Mutating a nanobody against a DUF4352 domain-containing protein from Bacillaceae

Target sequence: MKHLIMLVFSLILLAGCSTYGNNTESHAETKDSTAPFEIPEKKKYSNNPQASDDRELKQAGDHIEDENGQLALETIKEGHTVEEIGPVQLVIEDIKVLNYSPSPDLIDYFHAFSDNEANFNYIKFTVAVKNTSDQPINFAPVDLLETNAGEKKDFDDDFYLEKLYGKYESGEVKFGNMGFVLNDTKVDELKSITITTSDVMDESQGTIAEAKEFEIGLE

Starting nanobody, numbered sequentially along the chain: EVQLVESGGGLVQAGGSLRLSCAASGFTPTNDIMYWYRQAPGKEREWVAAIKLSGSSRYADSVKGRFTISRDNSKNTVYLQMNSLKPEDTAVYYCNVAGIDDDDDNTYYWGQGTQVTVSS

This is the structural model for those sequences.
Amino acid sequence: MKHLIMLVFSLILLAGCSTYGNNTESHAETKDSTAPFEIPEKKKYSNNPQASDDRELKQAGDHIEDENGQLALETIKEGHTVEEIGPVQLVIEDIKVLNYSPSPDLIDYFHAFSDNEANFNYIKFTVAVKNTSDQPINFAPVDLLETNAGEKKDFDDDFYLEKLYGKYESGEVKFGNMGFVLNDTKVDELKSITITTSDVMDESQGTIAEAKEFEIGLE
Amino acid sequence: EVQLVESGGGLVQAGGSLRLSCAASGFTPTNDIMYWYRQAPGKEREWVAAIKLSGSSRYADSVKGRFTISRDNSKNTVYLQMNSLKPEDTAVYYCNVAGIDDDDDNTYYWGQGTQVTVSS
């Protein structure tokens, strides 16, 4: 439904790109799309004051220790998911499940997130968002995340806090990492996540596009 | 400049109730997390409760079911409703705010504290 119609949409779309990025209800697959805009490699791995650096963690069992604590990779799903929500292009890349033991000076921060602040598992992924419209919008890439085990996280359960929600100026791209503690879902039970975005809103709080719900398989 | 002012402490009999308030100024809440801690004389500071901007909250095991944290974002104020108080709850109670500033630093701000004394 989504993609071939977009190609017919306009001559402008033909100059841009992909047939793809749309809203099939029984979404068989949304992968192998090239990202519709460039995502700098450095931003995928920038430092975060609440998390150890996961850049070198590429295979299950990889681990690192740094000033923020000890981090081990449990699982990784490489690749990316591309979604379009009206004028917004959303890319979610490489989904990691990590085991984290924060350093003592960070444990107090995790009281707000974890049932076991000294050691927990979390889902981490890189997000990139572009506003392709000619006006400012308000958008949150993850308003709700739900695991297949029924554990729900909302936007302020993200402990990376890399400012990926809020206002996007016309043409603006934001990218960064998000991380969600798993309190109720075991790593071996985690098969998929379902993400619901916010609506895309204009500056007058009018809805430009309604929220989109999509599932990402992790196996 | 971020400032936090706790109030509402006092002397109460075991089984009684108190409501603490913490008024915050000098920041705009975006992803701020507000916390209550307590410290009894000669003891280490102990986490009590946390609340996120959404109202989602978490509690230390020692207070679950007895204490309720809440916030009024229009007033930048967090509350701690303390019911079924025990002598073990006697402490100075502090509020704390954690947020990320423009430099992506994790920043903590603390209040001066308010004394809660629970007599048996």

All structures and binding outcomes here are computed, and none has been measured.

1. The starting nanobody is the first baseline. In its CDR3, Asp101 goes to Tyr, Asp102 to Glu and Asn106 to Arg. Both aspartates only graze target Lys163, while Asn106 brushes target Pro49, Gln50 and Leu106. The combination is predicted to be neutral and is set aside. Tyr101 hydrogen-bonds to the backbone of target Leu161, and Arg106 forms a salt bridge with target Asp105 and hydrogen bonds to Pro49 and Asn68. Glu102 finds no steady partner. New contacts evidently do not guarantee a gain.

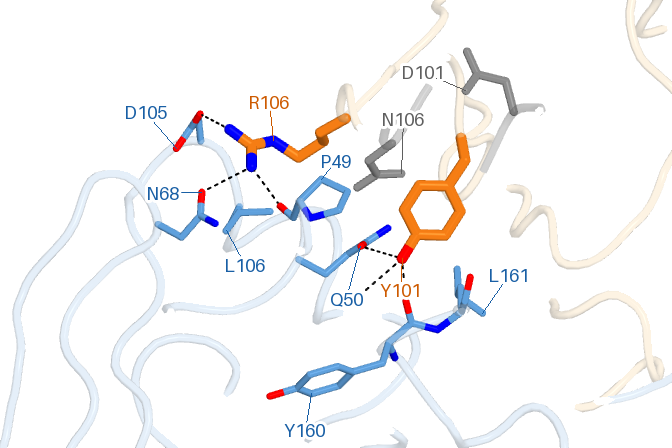
Asn106 to Arg and Asp101 to Tyr near target Pro49, Asp105 and Leu161, with old side chains gray, new ones orange and target residues blue. Here and below, any dashes link polar atoms that lie close in one sampled model; the discussion ignores those that don't recur across predictions.

2. Lys52 to Thr changes a CDR2 residue that lies against target Ala112, Phe113 and Asp156, hydrogen-bonds to the Ala112 backbone and forms a salt bridge with Asp157. This is expected to hurt badly, so Lys52 stays. No reliable binding pose emerges, probably because threonine has neither the reach nor the charge to pair with the aspartate.

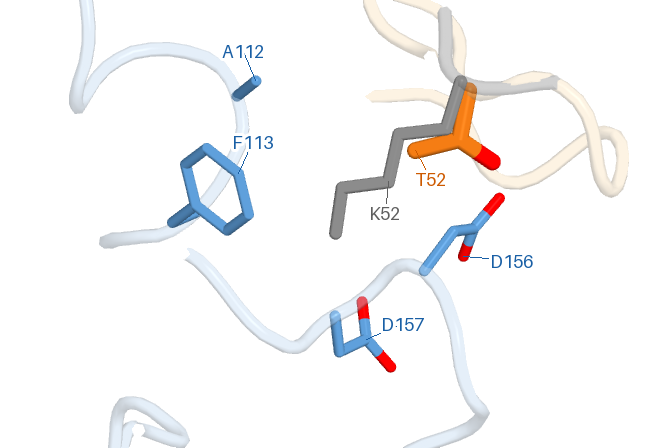
Lys52 to Thr, overlaid on the earlier pose beside target Ala112, Phe113, Asp156 and Asp157.

3. Also in CDR2, Ser54 to Thr alters a residue that hydrogen-bonds to target Asp156 through both backbone and side chain. Little change is predicted, and the baseline stands. Threonine keeps a hydrogen bond to Asp156 and rests against it and Phe155, but its extra methyl seems to earn nothing.

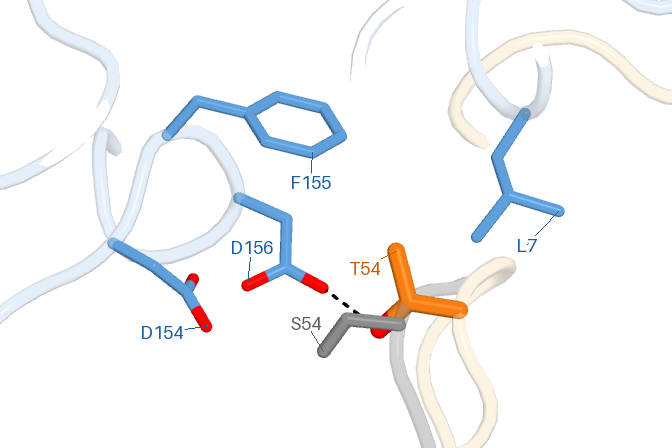
Ser54 to Thr beside target Asp154, Phe155 and Asp156.

4. Lys52 to His returns to the nanobody residue that spans target Ala112, Phe113 and the Asp156–Asp157 pair. The mutation is predicted to be strongly deleterious and is dropped. The complex cannot be modelled with confidence. Histidine is shorter than lysine and mostly uncharged at neutral pH, which again suggests a need for a long, positive side chain.

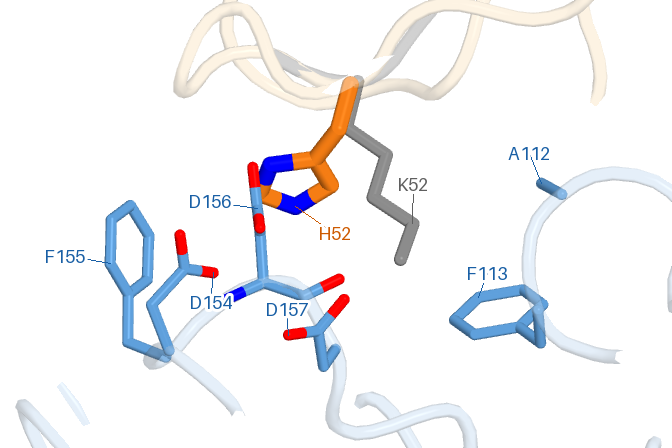
Lys52 to His, overlaid on the earlier pose near target Ala112, Phe113, Asp156 and Asp157.

5. Ser54 to Gly removes the hydroxyl that bonds to target Asp156. This is expected to help, and the variant becomes the baseline. The backbone hydrogen bond survives, and nanobody Ser56 gains its own bond to Asp156. Glycine's flexibility may let the loop settle more closely around the aspartate.

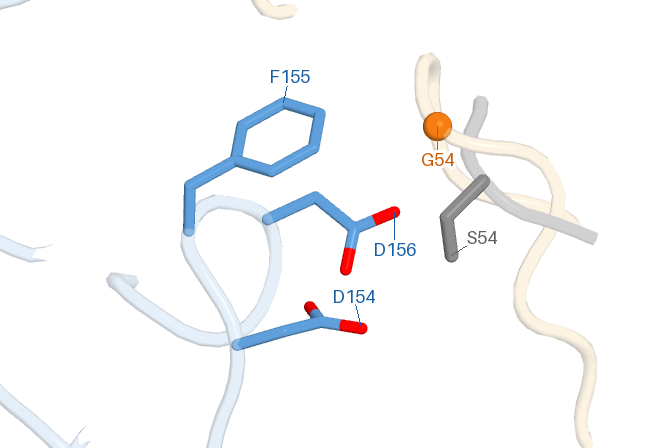
Ser54 to Gly next to target Asp154, Phe155 and Asp156.

6. In CDR1, Thr30 to Gly changes a residue with no lasting target contact. The mutation is predicted to be beneficial and is carried forward. Gly30 makes no steady contact either. Elsewhere, the backbone of nanobody Gly55 now bonds to target Asp156, and nanobody Arg58 packs against target Ser114 and Asp115, while Asn106 lets go of target Pro49. The effect appears indirect, and the contacts do not show how it arises.

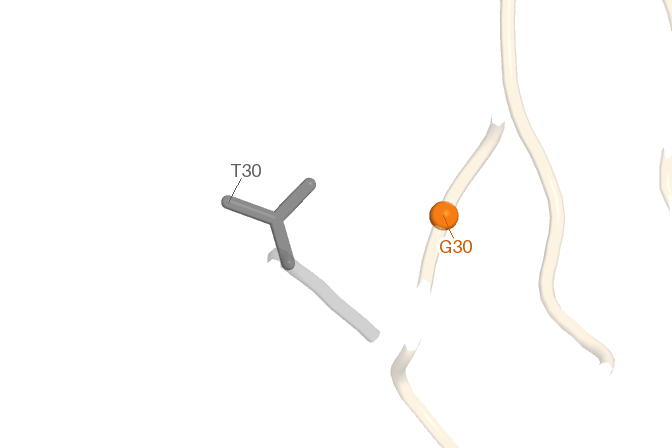
Thr30 to Gly, with the old binder overlaid on the new pose and no target residue close enough to draw.

7. Asp104 to Asn removes a charge from a CDR3 residue that only skims target Pro49. The predicted effect is neutral, so Asp104 remains. Asparagine adds a hydrogen bond to the backbone of target Asn47, perhaps worth little because water can satisfy the same groups.

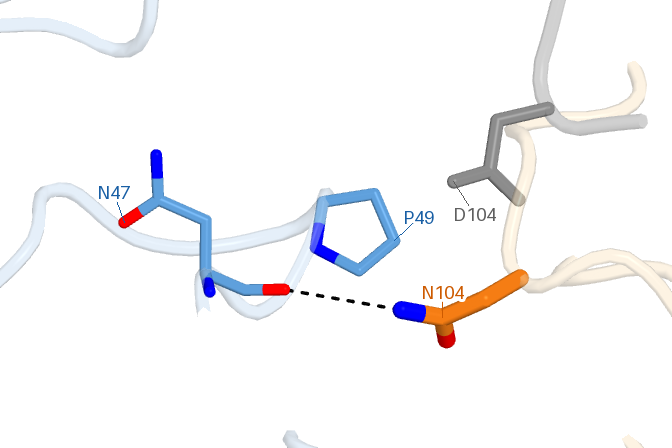
Asp104 to Asn near target Asn47 and Pro49, with the old binder overlaid on the new pose.

8. This round combines Asp32 to His in CDR1 with Leu53 to Ile and Ser56 to Gly in CDR2. Asp32 rests on target Leu161, Leu53 lightly touches Asp156 and Tyr165, and Ser56 hydrogen-bonds to Asp154 and Asp156. The set is expected neither to help nor to hurt, and is not kept. His32 has no steady contact, Ile53 packs against target Leu161, and the backbones of Ile53 and Gly56 both bond to Asp156. Nanobody Arg58 stops packing against target Asp115. Gains and losses may simply cancel.

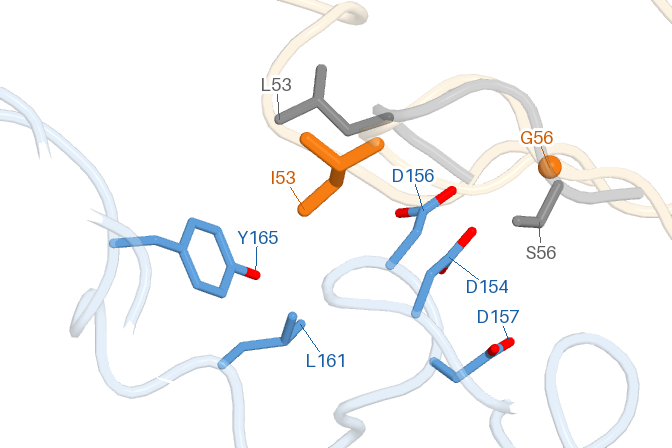
Ser56 to Gly and Leu53 to Ile near target Asp154, Asp156, Leu161 and Tyr165.

9. Ala50 to Tyr enlarges a CDR2 residue that sits against target Ala112. A strongly deleterious effect is predicted, and alanine is retained. The variant has no dependable pose. Two facing alanines imply a close fit against the target helix, probably with no room for an aromatic ring.

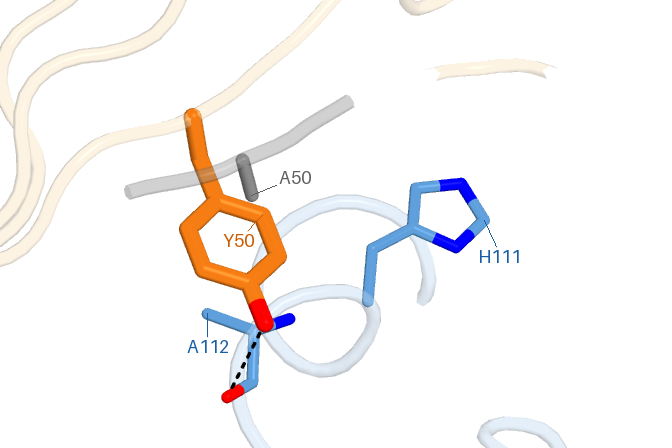
Ala50 to Tyr beside target His111 and Ala112.

10. Next come Ala50 to Met, Gly54 to Ala and Asp104 to Ser. These nanobody positions respectively contact target Ala112, bond through the backbone to Asp156, and graze Pro49. Together the mutations are expected to hurt severely, and all are discarded. No convincing complex forms in the prediction. Crowding at position 50 is a plausible cause given round 9, especially as position 54 tolerates serine and threonine, but no mutation is isolated here.

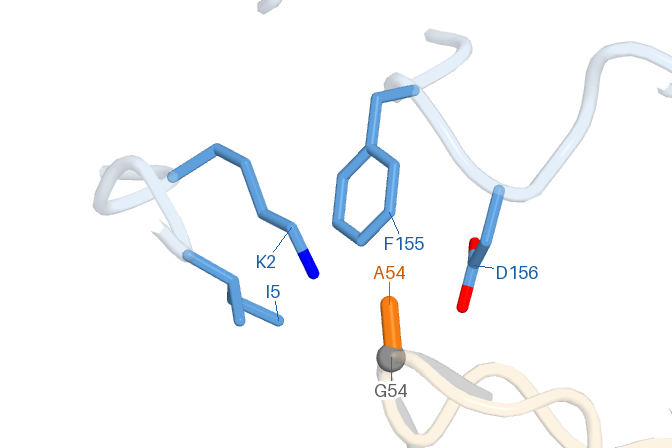
Gly54 to Ala, overlaid on the earlier pose near target Phe155 and Asp156.

11. Tyr35 to Phe deletes a hydroxyl from a CDR1 residue that hydrogen-bonds to the backbone of target Tyr109 and packs against Tyr109 and Ala112. The change is predicted to be deleterious, so the tyrosine stays. Phenylalanine preserves the packing but cannot make the bond, and a new salt bridge from nanobody Asp101 to target Lys163 does not make up the loss. The hydroxyl likely helps anchor the ring to the helix.

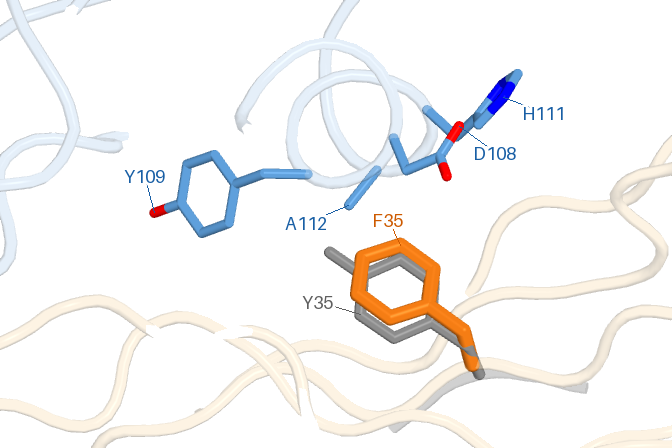
Tyr35 to Phe against target Asp108, Tyr109, His111 and Ala112.

12. Asn106 to Met alters a CDR3 residue that by now has no steady target contact. The prediction is that it helps, making this the new baseline. Methionine packs against target Pro49, Gln50, Leu106 and Tyr109. Its flexible, nonpolar chain probably suits this largely hydrophobic patch better than a short amide does.

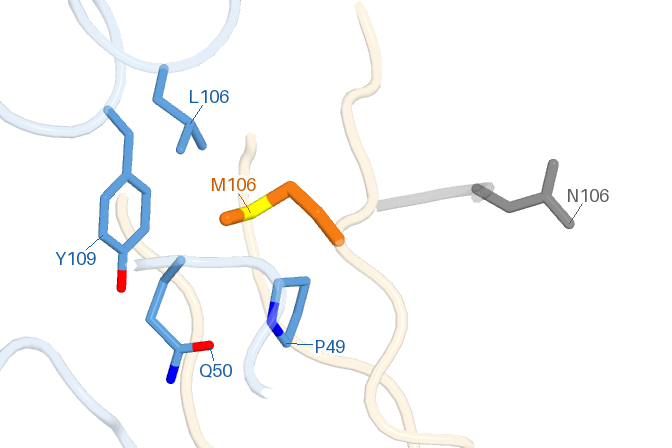
Asn106 to Met among target Pro49, Gln50, Leu106 and Tyr109, with the old binder overlaid on the new pose.

13. Gly55 to Asp in CDR2 joins Ile100 to Ser and Met106 to Tyr in CDR3. The Gly55 backbone bonds to target Asp156, Ile100 lies against Gln50 and Leu161, and Met106 covers the patch around Pro49 and Leu106. This combination is predicted to be highly deleterious, leaving the baseline unchanged. The pose shifts, Asp55 only grazes target Asp156, Ser100 and Tyr106 lack steady contacts, and nanobody Ile33 leaves target Ala112. Repulsion between the aspartates and lost hydrophobic packing could both contribute, though their shares cannot be separated.

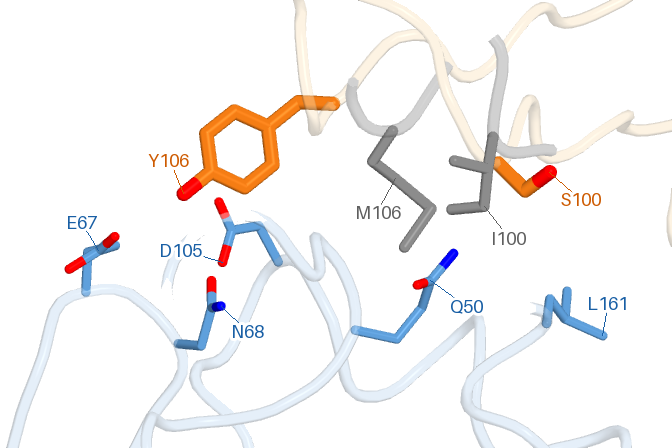
Met106 to Tyr and Ile100 to Ser near target Gln50, Asp105 and Leu161, with the old binder overlaid on the new pose.

14. Asp32 to His, Lys52 to Arg and Ala98 to Ile change one residue in each CDR. Asp32 and Ala98 have no steady contacts in the baseline, whereas Lys52 reaches target Ala112, Phe113, Asp156 and Asp157. The trio is expected to help, and all three enter the baseline. Arg52 keeps the lysine's interactions, including the salt bridge, and adds a bond to the Asp156 backbone and packing against Asp157. Ile98 meets target Asp108 and Tyr109, and nanobody Tyr37 gains a hydrogen bond to that Asp108. His32 stays out of steady contact. Arginine's extra hydrogen-bond donors and isoleucine's bulk are both plausible contributors, but neither is tested alone.

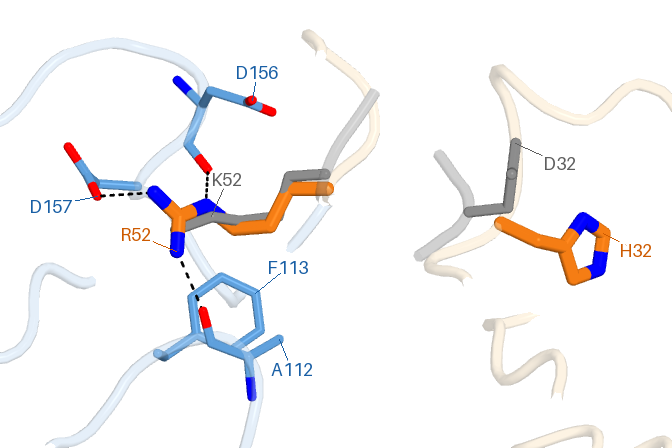
Lys52 to Arg and Asp32 to His, shown with target Ala112, Phe113, Asp156 and Asp157.

15. Ser57 to Thr changes a CDR2 residue with no persistent target contact. It is predicted to be neutral, and serine is kept. Threonine does not engage the target either, which probably explains the lack of effect.

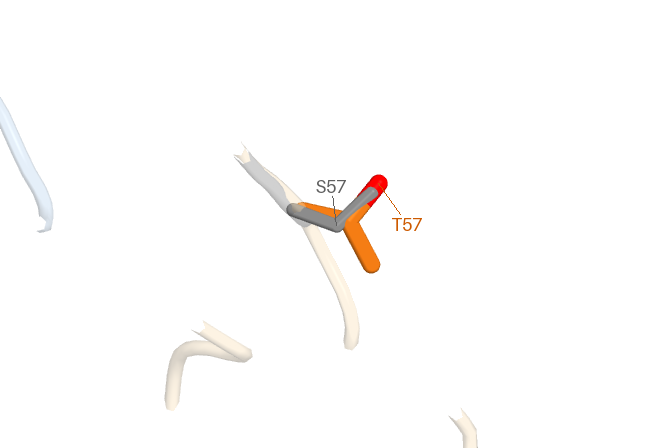
Ser57 to Thr, with no target residue near enough to draw.

The best design overall is the baseline from round 14, carrying Thr30 to Gly, Asp32 to His, Lys52 to Arg, Ser54 to Gly, Ala98 to Ile and Asn106 to Met. It is predicted to bind far better than the starting nanobody, and its interface is modelled with confidence.

Final sequence: EVQLVESGGGLVQAGGSLRLSCAASGFTPGNHIMYWYRQAPGKEREWVAAIRLGGSSRYADSVKGRFTISRDNSKNTVYLQMNSLKPEDTAVYYCNVIGIDDDDDMTYYWGQGTQVTVSS

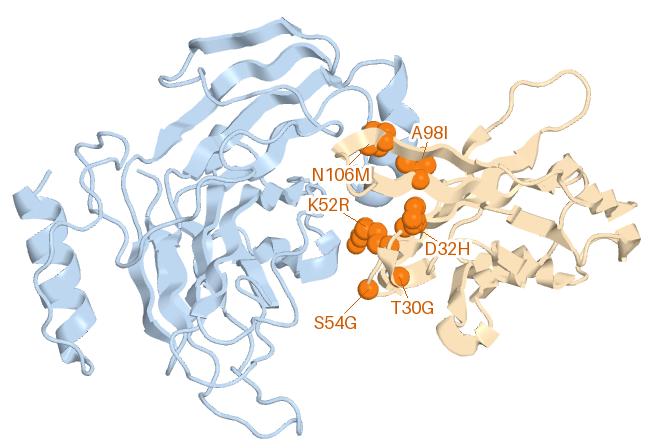
The final complex, with the target pale blue, the nanobody pale orange and side chains that differ from the start as orange spheres.

The predictions favor a close fit to the target's helical stretch from Asp105 to Phe113. Nanobody Ile33, Trp47 and Ile98 supply nonpolar packing there, Tyr35 and Tyr37 add hydrogen bonds, and a small alanine at position 50 faces target Ala112. At the target's acidic Asp156 and Asp157, they favor a long, positive side chain at nanobody position 52 and a flexible CDR2 turn, with Gly54 and Gly55 offering backbone bonds to Asp156. Nanobody Arg58 pairs with another acid, target Asp115. Around target Pro49, Gln50 and Leu106, they favor nonpolar CDR3 side chains such as Met106 and Ile100.

The mutations to avoid, according to these predictions, are those that add bulk at position 50, put a short, uncharged residue at 52 or remove the Tyr35 hydroxyl. Placing an acid beside target Asp156 and giving up the CDR3 packing also look risky, although those changes are only tested together.